Shaping a minibinder against a SpoIIAA-like protein

The target is a SpoIIAA-like protein from Marinifilum flexuosum.

Target sequence: MADVVYDKVEVKNSCVIIRSFYGFVEIHEVLDSFLHMRDSLICKNVIGIVTDFESANLNFKLSDLEIVVKHINNEGIYKNIKLAIVVDTPKKTVFPIIAQAKLKEAKLKPFASLKAAMNWVCN

Our starting binder, 66 residues long: MSELEKKLLEFVLEFLDDIENIEQLRIAVKVYYEWVKKENGEEEDEEEFEELYDKMAKRVKKEKKN

Structure prediction before any mutation:
Amino acid sequence: MADVVYDKVEVKNSCVIIRSFYGFVEIHEVLDSFLHMRDSLICKNVIGIVTDFESANLNFKLSDLEIVVKHINNEGIYKNIKLAIVVDTPKKTVFPIIAQAKLKEAKLKPFASLKAAMNWVCN
Amino acid sequence: MSELEKKLLEFVLEFLDDIENIEQLRIAVKVYYEWVKKENGEEEDEEEFEELYDKMAKRVKKEKKN
């Protein structure tokens, strides 16, 4: 079970959502977080979502990614939003790369630091 | 077996039950190989990577038959 903390960061005329996961993360918590962002946080000027897994233990399988990938592929709102994933280990890094390969229009990329992720999302 | 090969095998075996196809295996091997090279300040070698990948693919095939 994980805690999720959201921050909205204004960058010029745009906005970036930073969501930070803490503890043992189940795949349904990742999906629920996407649903929460869709319903409550994403608006016209959101250009990026940075997901920080540095304090997280990913307690799900590679095959579990399909439910999140399907959500992202089925929702048009993500096509203009850069999805940066901050991961601090090679094991965690495999997950976003596999997800990236399954995405149709959305852009998703792993990064080793929040700074690198923010830079990519904003440029 | 080299130390890199041993560590790579250990890493791949953590994903053994999760890896559904050859593309996922290649991604896992590449992620770890690149990570080690970056940590060691070493340049990537395509022939070295392909040799390591082939060894991992053969080993995973053997492990899944058991």

The site comprises target residues P90, K91, T93, V94, F95, I97, I98 and A101, all helical, plus loop residue K61 and helical L62 and S63. The binder faces it with helices 1 and 2. All structures here, and all verdicts on binding, come from computation rather than measurement. Each round mutates the incumbent, the best binder so far.

Round 1. K6R changes a helix 1 lysine with no steady target contact. Against the starting design, the predicted advantage goes to the variant, which becomes the incumbent. Arginine makes no steady contact either, so the interface does not explain the gain.

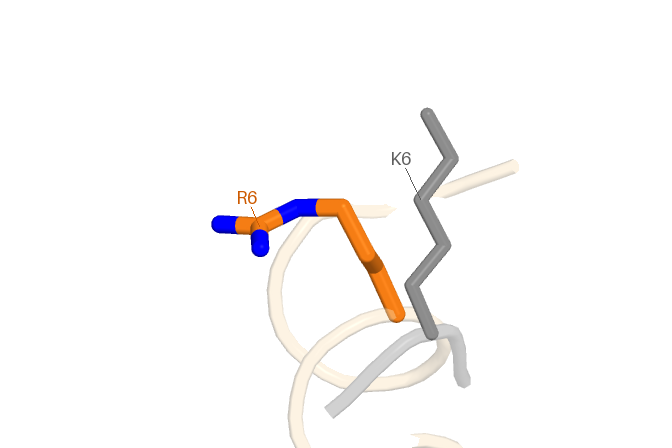
K6R, with no target residue near enough to draw; in close-ups the old side chain is gray, the new one orange and the target blue. Here and below, any dashes link polar atoms that lie close in one sampled model; only those that persist from model to model count as bonds in the text.

Round 2. Q24T and W35Q alter helix 2 residues resting on target I98 and P90, respectively; K65A alters a non-contacting helix 3 residue. Predicted binding deteriorates sharply, and no reliable complex emerges. Losing the tryptophan ring against proline is one plausible cause.

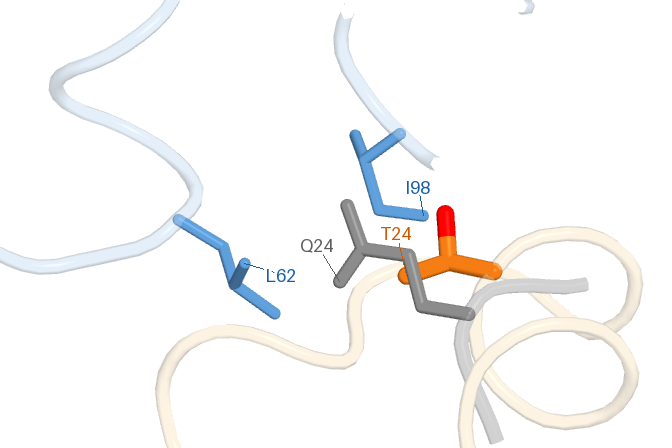
Q24T beside target L62 and I98.

Round 3. I22L, W35D and K37Q all fall in helix 2, and of the old residues only W35 touches the target, at P90. The computation gives far weaker binding and no trustworthy placement. Position 35 is again a suspect, though nothing here isolates it.

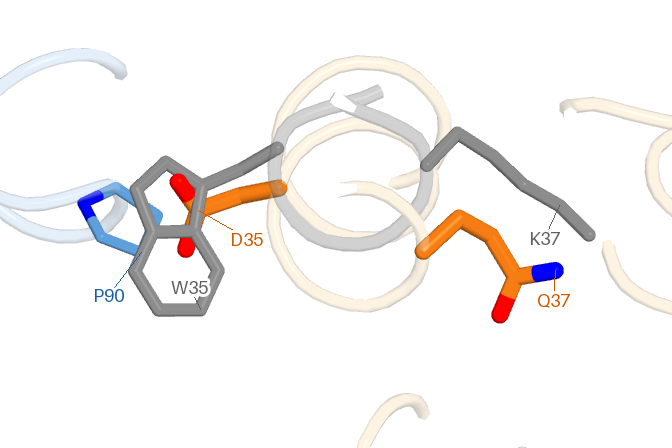
W35D and K37Q, with target P90.

Round 4. F15Q replaces a helix 1 ring lying against target L62, K91, V94 and F95. In helix 2, V31P replaces a valine against target P90, T93 and V94, and Y32L a tyrosine against P90. This variant is predicted to be a much weaker binder than the incumbent, with its position uncertain. Glutamine probably suits the greasy patch poorly, and proline may disrupt the helix.

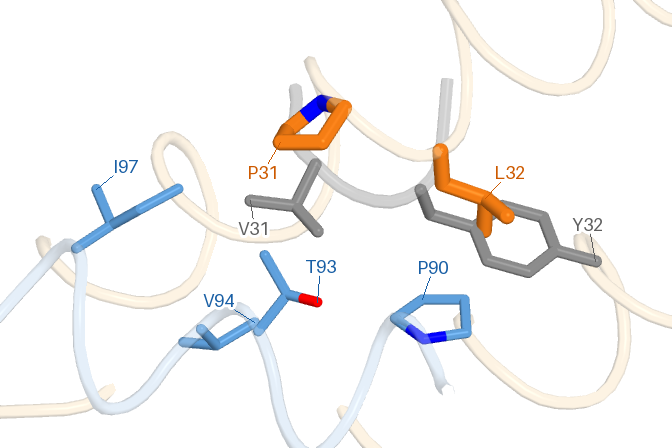
V31P and Y32L overlaid on the incumbent's pose, with target P90, T93, V94 and I97.

Round 5. E14M changes a helix 1 residue grazing target K91, D18E a helix 1 residue against target K61 and L62, and Y32V the tyrosine on P90. Modelled binding is far weaker, without a dependable complex. Methionine gives up a negative charge near lysine, and glutamate may be too long at 18, but the effects cannot be separated.

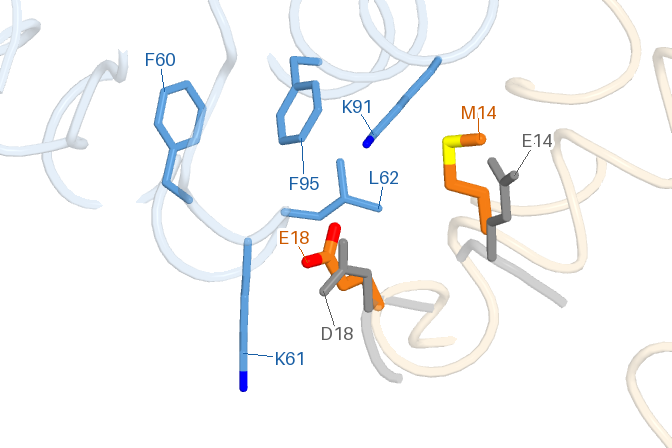
D18E and E14M near target K61, L62 and K91.

Round 6. E3P and K62A change non-contacting binder residues in helices 1 and 3, while W35Q removes the ring on target P90. Versus the incumbent, the prediction is much weaker, and the binder finds no convincing position. W35Q is shared with round 2, which implicates it without proof.

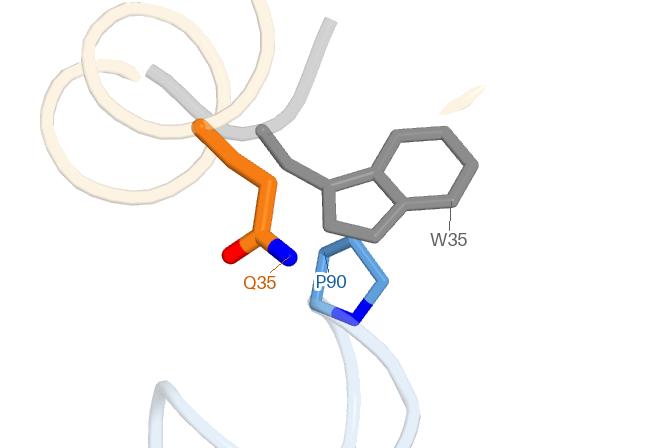
W35Q beside target P90.

Round 7. W35D alone swaps the tryptophan on target P90 for aspartate. The predicted advantage lies heavily with the incumbent, and the variant cannot be placed reliably. In this background the broad ring apparently supplies packing that a small charged group cannot, which could also account for round 3.

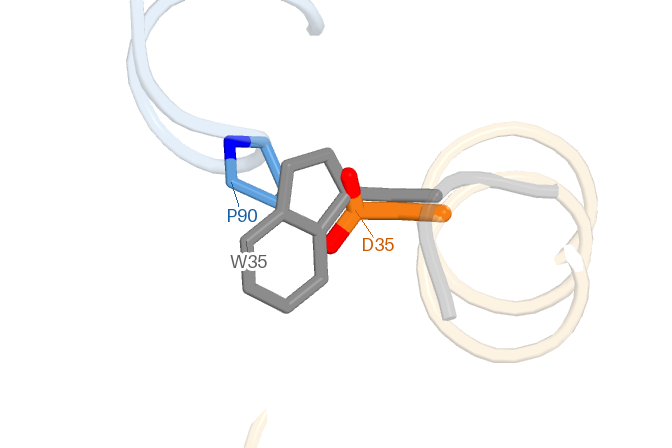
W35D beside target P90.

Round 8. F15L, D18T and I27T alter the ring by target V94, the aspartate by target K61 and L62, and a helix 2 isoleucine against target I97 and I98. Predicted binding deteriorates greatly, leaving no credible arrangement. Shrinking two hydrophobic side chains together probably leaves too little surface to bury.

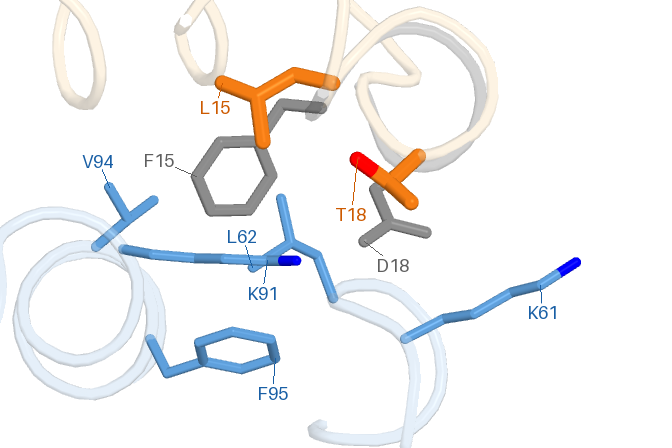
F15L and D18T overlaid on the incumbent's pose, with target K61, L62, K91, V94 and F95.

Round 9. F15Y adds a hydroxyl to the ring by target V94. E20Y replaces a loop residue that packs against and hydrogen-bonds to target S63, and Q24L replaces the glutamine on target I98. Computed binding is far weaker, with no settled pose. Burying a hydroxyl or disturbing the serine contact could each contribute.

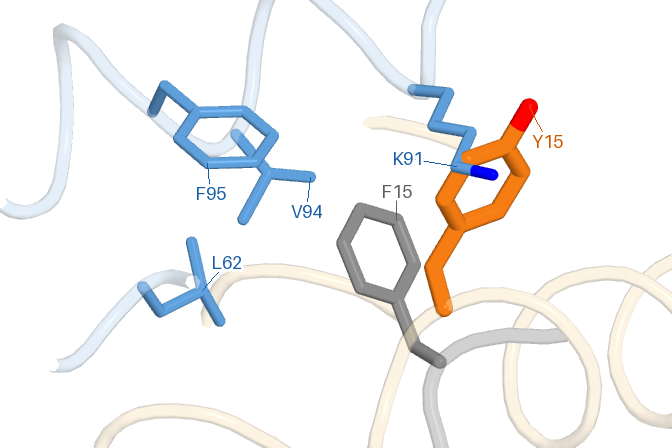
F15Y overlaid on the incumbent's pose, with target L62, K91, V94 and F95.

Round 10. E3P alone changes a non-contacting glutamate early in helix 1. The variant is predicted to bind more weakly than the incumbent. Proline makes no steady contact either, so the cost may lie in the helix itself. The loss is smaller than in round 6, suggesting the other mutations there mattered.

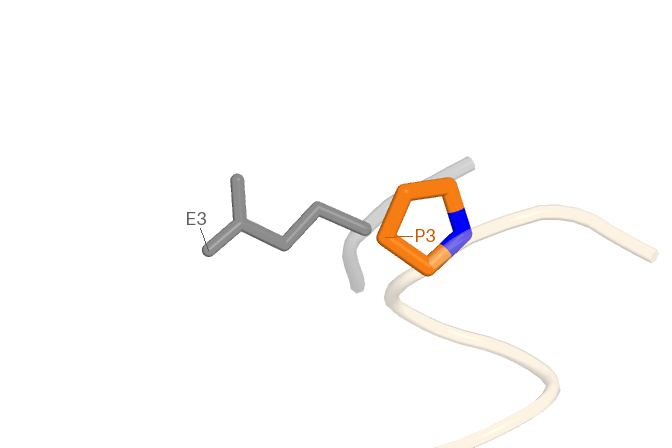
E3P, with no target residue near enough to draw.

Round 11. A28G removes a helix 2 methyl group that just brushes target V94. Binding is expected to be much weaker, and the complex becomes uncertain. Glycine probably loosens the helix and leaves a gap, so even a marginal contact position can matter.

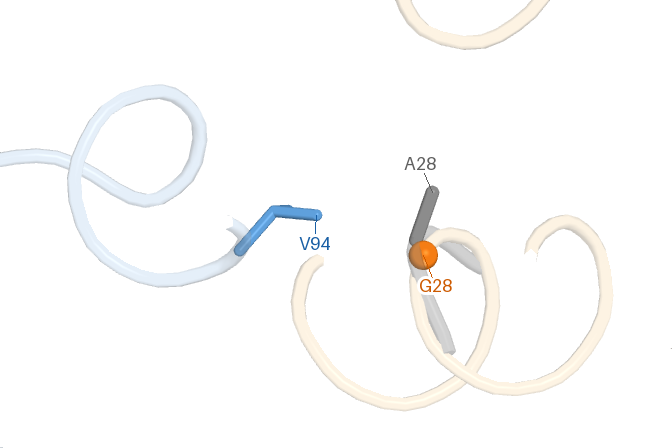
A28G beside target V94.

Round 12. E14D shortens the acid grazing target K91, F15Y alters the ring on target L62, K91, V94 and F95, and I27V trims the residue on target I97 and I98. Versus the incumbent, the prediction is weaker. D14 forms a salt bridge with K91, but Y15 loses V94 and F95, and V27 loses I98. The lost hydrophobic packing seems to outweigh the new charge pair.

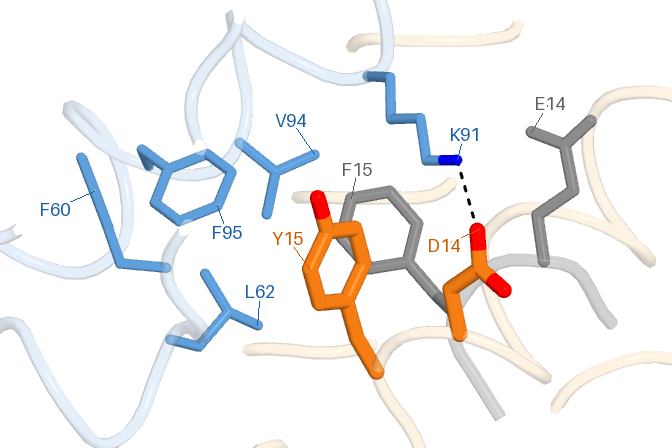
F15Y and E14D, with target L62, K91, V94 and F95.

Round 13. F15L and I27T shrink the residues by target V94 and I97, while A28L enlarges the alanine brushing V94. The incumbent holds a large predicted advantage, and no reliable complex forms. Leucine at 28 apparently cannot make up for the pair shared with round 8, and may itself fit poorly.

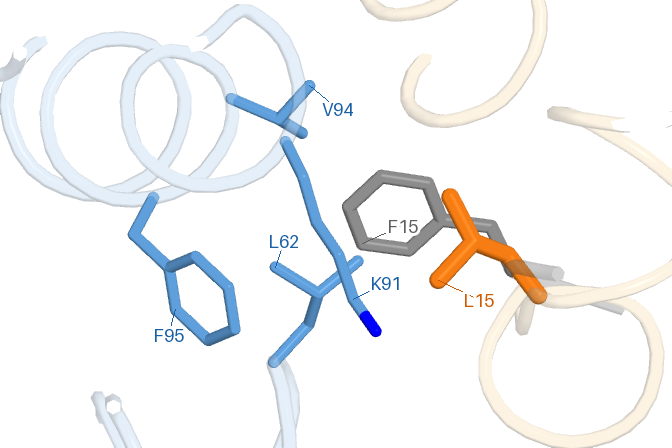
F15L overlaid on the incumbent's pose, with target L62, K91, V94 and F95.

Round 14. Q24T, A28I and W35D change the helix 2 residues by target I98, V94 and P90, respectively. Predicted binding improves greatly, and the variant becomes the incumbent. T24 lightly touches L62 and I98, I28 lightly touches L62 and V94, and D35 still lies against P90. Binder E14 gains a salt bridge to target K91, and binder D18 a hydrogen bond to the target S63 backbone; binder E20 and Y32 stop packing on S63 and P90. Since W35D alone was very costly, the other two mutations, singly or together, must change its context, perhaps by reseating the helices.

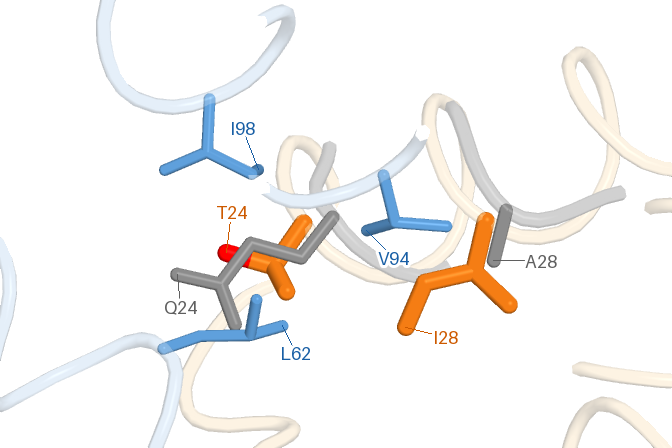
Q24T and A28I among target L62, V94 and I98.

Round 15. L9Q changes a non-contacting leucine in helix 1. Computed binding is essentially unaltered, so the incumbent stays. Glutamine also stays clear of the target, and binder F15 loses its contact with target F95, apparently at little cost.

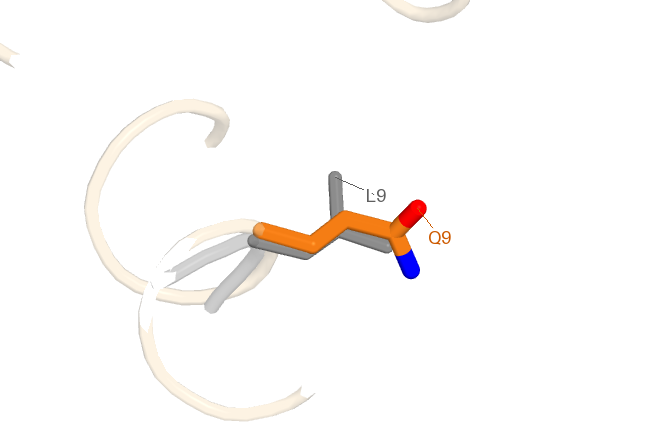
L9Q, with no target residue near enough to draw.

Round 16. N21D and E42L fall in loops and E39K in helix 2; none of the old residues steadily touches the target. The variant is predicted to be a stronger binder and becomes the incumbent. The new residues make no steady contacts either, leaving the gain unexplained and the credit undivided.

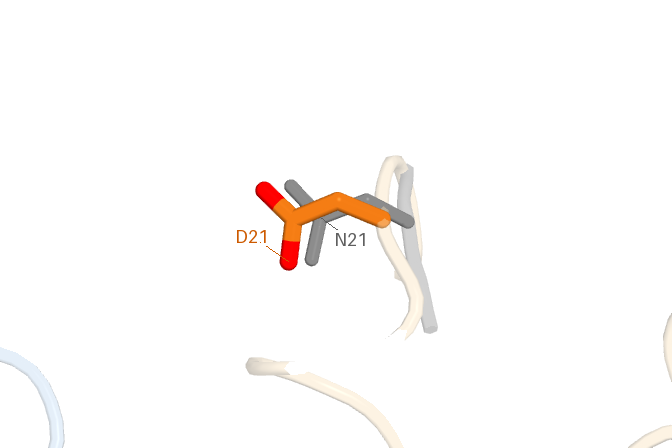
N21D, with no target residue near enough to draw.

Round 17. F11I and F15I replace two helix 1 rings that together cover target L62, P90, K91, V94 and F95. D18G removes an aspartate that packs against target K61 and L62 and hydrogen-bonds to the L62 backbone and to S63. Modelled binding is far weaker, with no dependable pose. Stripping aromatic packing and a polar anchor together probably undermines this helix's grip.

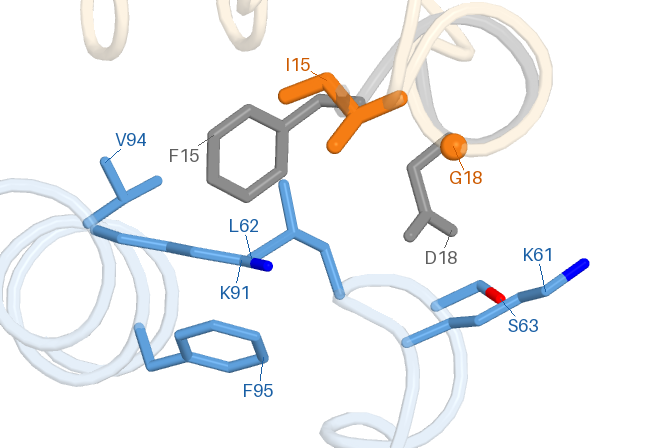
F15I and D18G overlaid on the incumbent's pose, with target K61, L62, S63, K91, V94 and F95.

Round 18. K7G in helix 1, E43P in a loop and K65A in helix 3 all change non-contacting residues. The prediction is roughly equivalent, and the incumbent stays. The replacements also lack steady contacts, which may explain why they are tolerated.

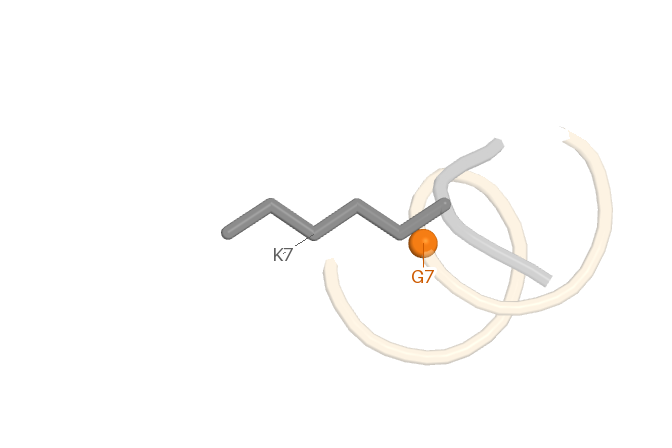
K7G, with no target residue near enough to draw.

Round 19. E14R replaces the salt-bridge partner of target K91, D18Y the anchor at target K61 to S63, and I28L the light contact with target L62 and V94. The predicted advantage goes overwhelmingly to the incumbent, and the variant's placement is uncertain. Arginine likely repels K91, and tyrosine may crowd the space aspartate filled.

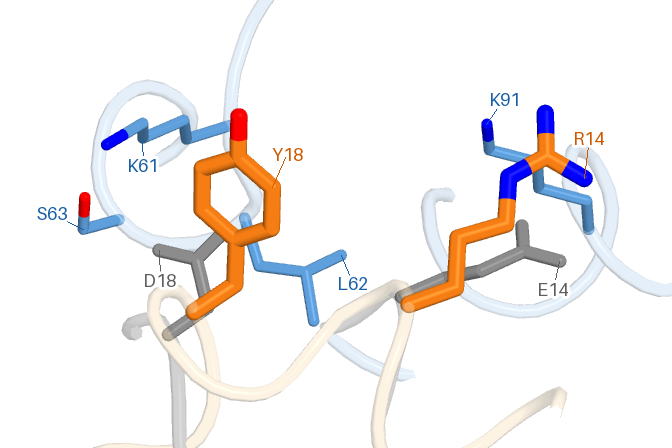
D18Y and E14R overlaid on the incumbent's pose, with target K61, L62, S63 and K91.

The best design overall comes from round 16 and carries K6R, N21D, Q24T, A28I, W35D, E39K and E42L. It has a confidently modelled interface and is predicted to bind far better than the starting design.

Final sequence: MSELERKLLEFVLEFLDDIEDIETLRIIVKVYYEDVKKKNGLEEDEEEFEELYDKMAKRVKKEKKN

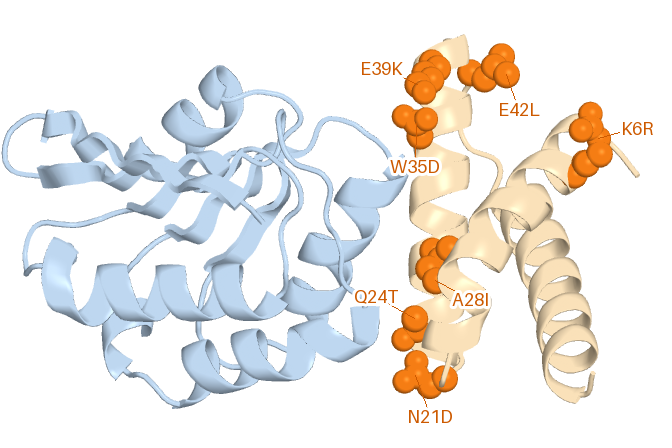
The final complex, with the target pale blue, the binder pale orange and side chains differing from the start as orange spheres.

What does this target want? The predictions favor hydrophobic cover: binder F11 and F15 around target K91 and V94, V31 against target P90, T93 and V94, and I27 against target I97 and I98. At the edge they favor acids, with binder E14 pairing with target K91 and a short D18 hydrogen-bonding at target L62 and S63. These positions were only mutated in combinations, so their individual weights remain uncertain.

Along helix 2, the predictions favor T24, I28 and D35 as a set, with T24 on target I98 and D35 on target P90. They argue against removing W35 by itself, glycine at 28 and proline at 3. More tentatively, they disfavor smaller or more polar side chains at 15 and 27, replacing D18, and a positive charge facing target K91.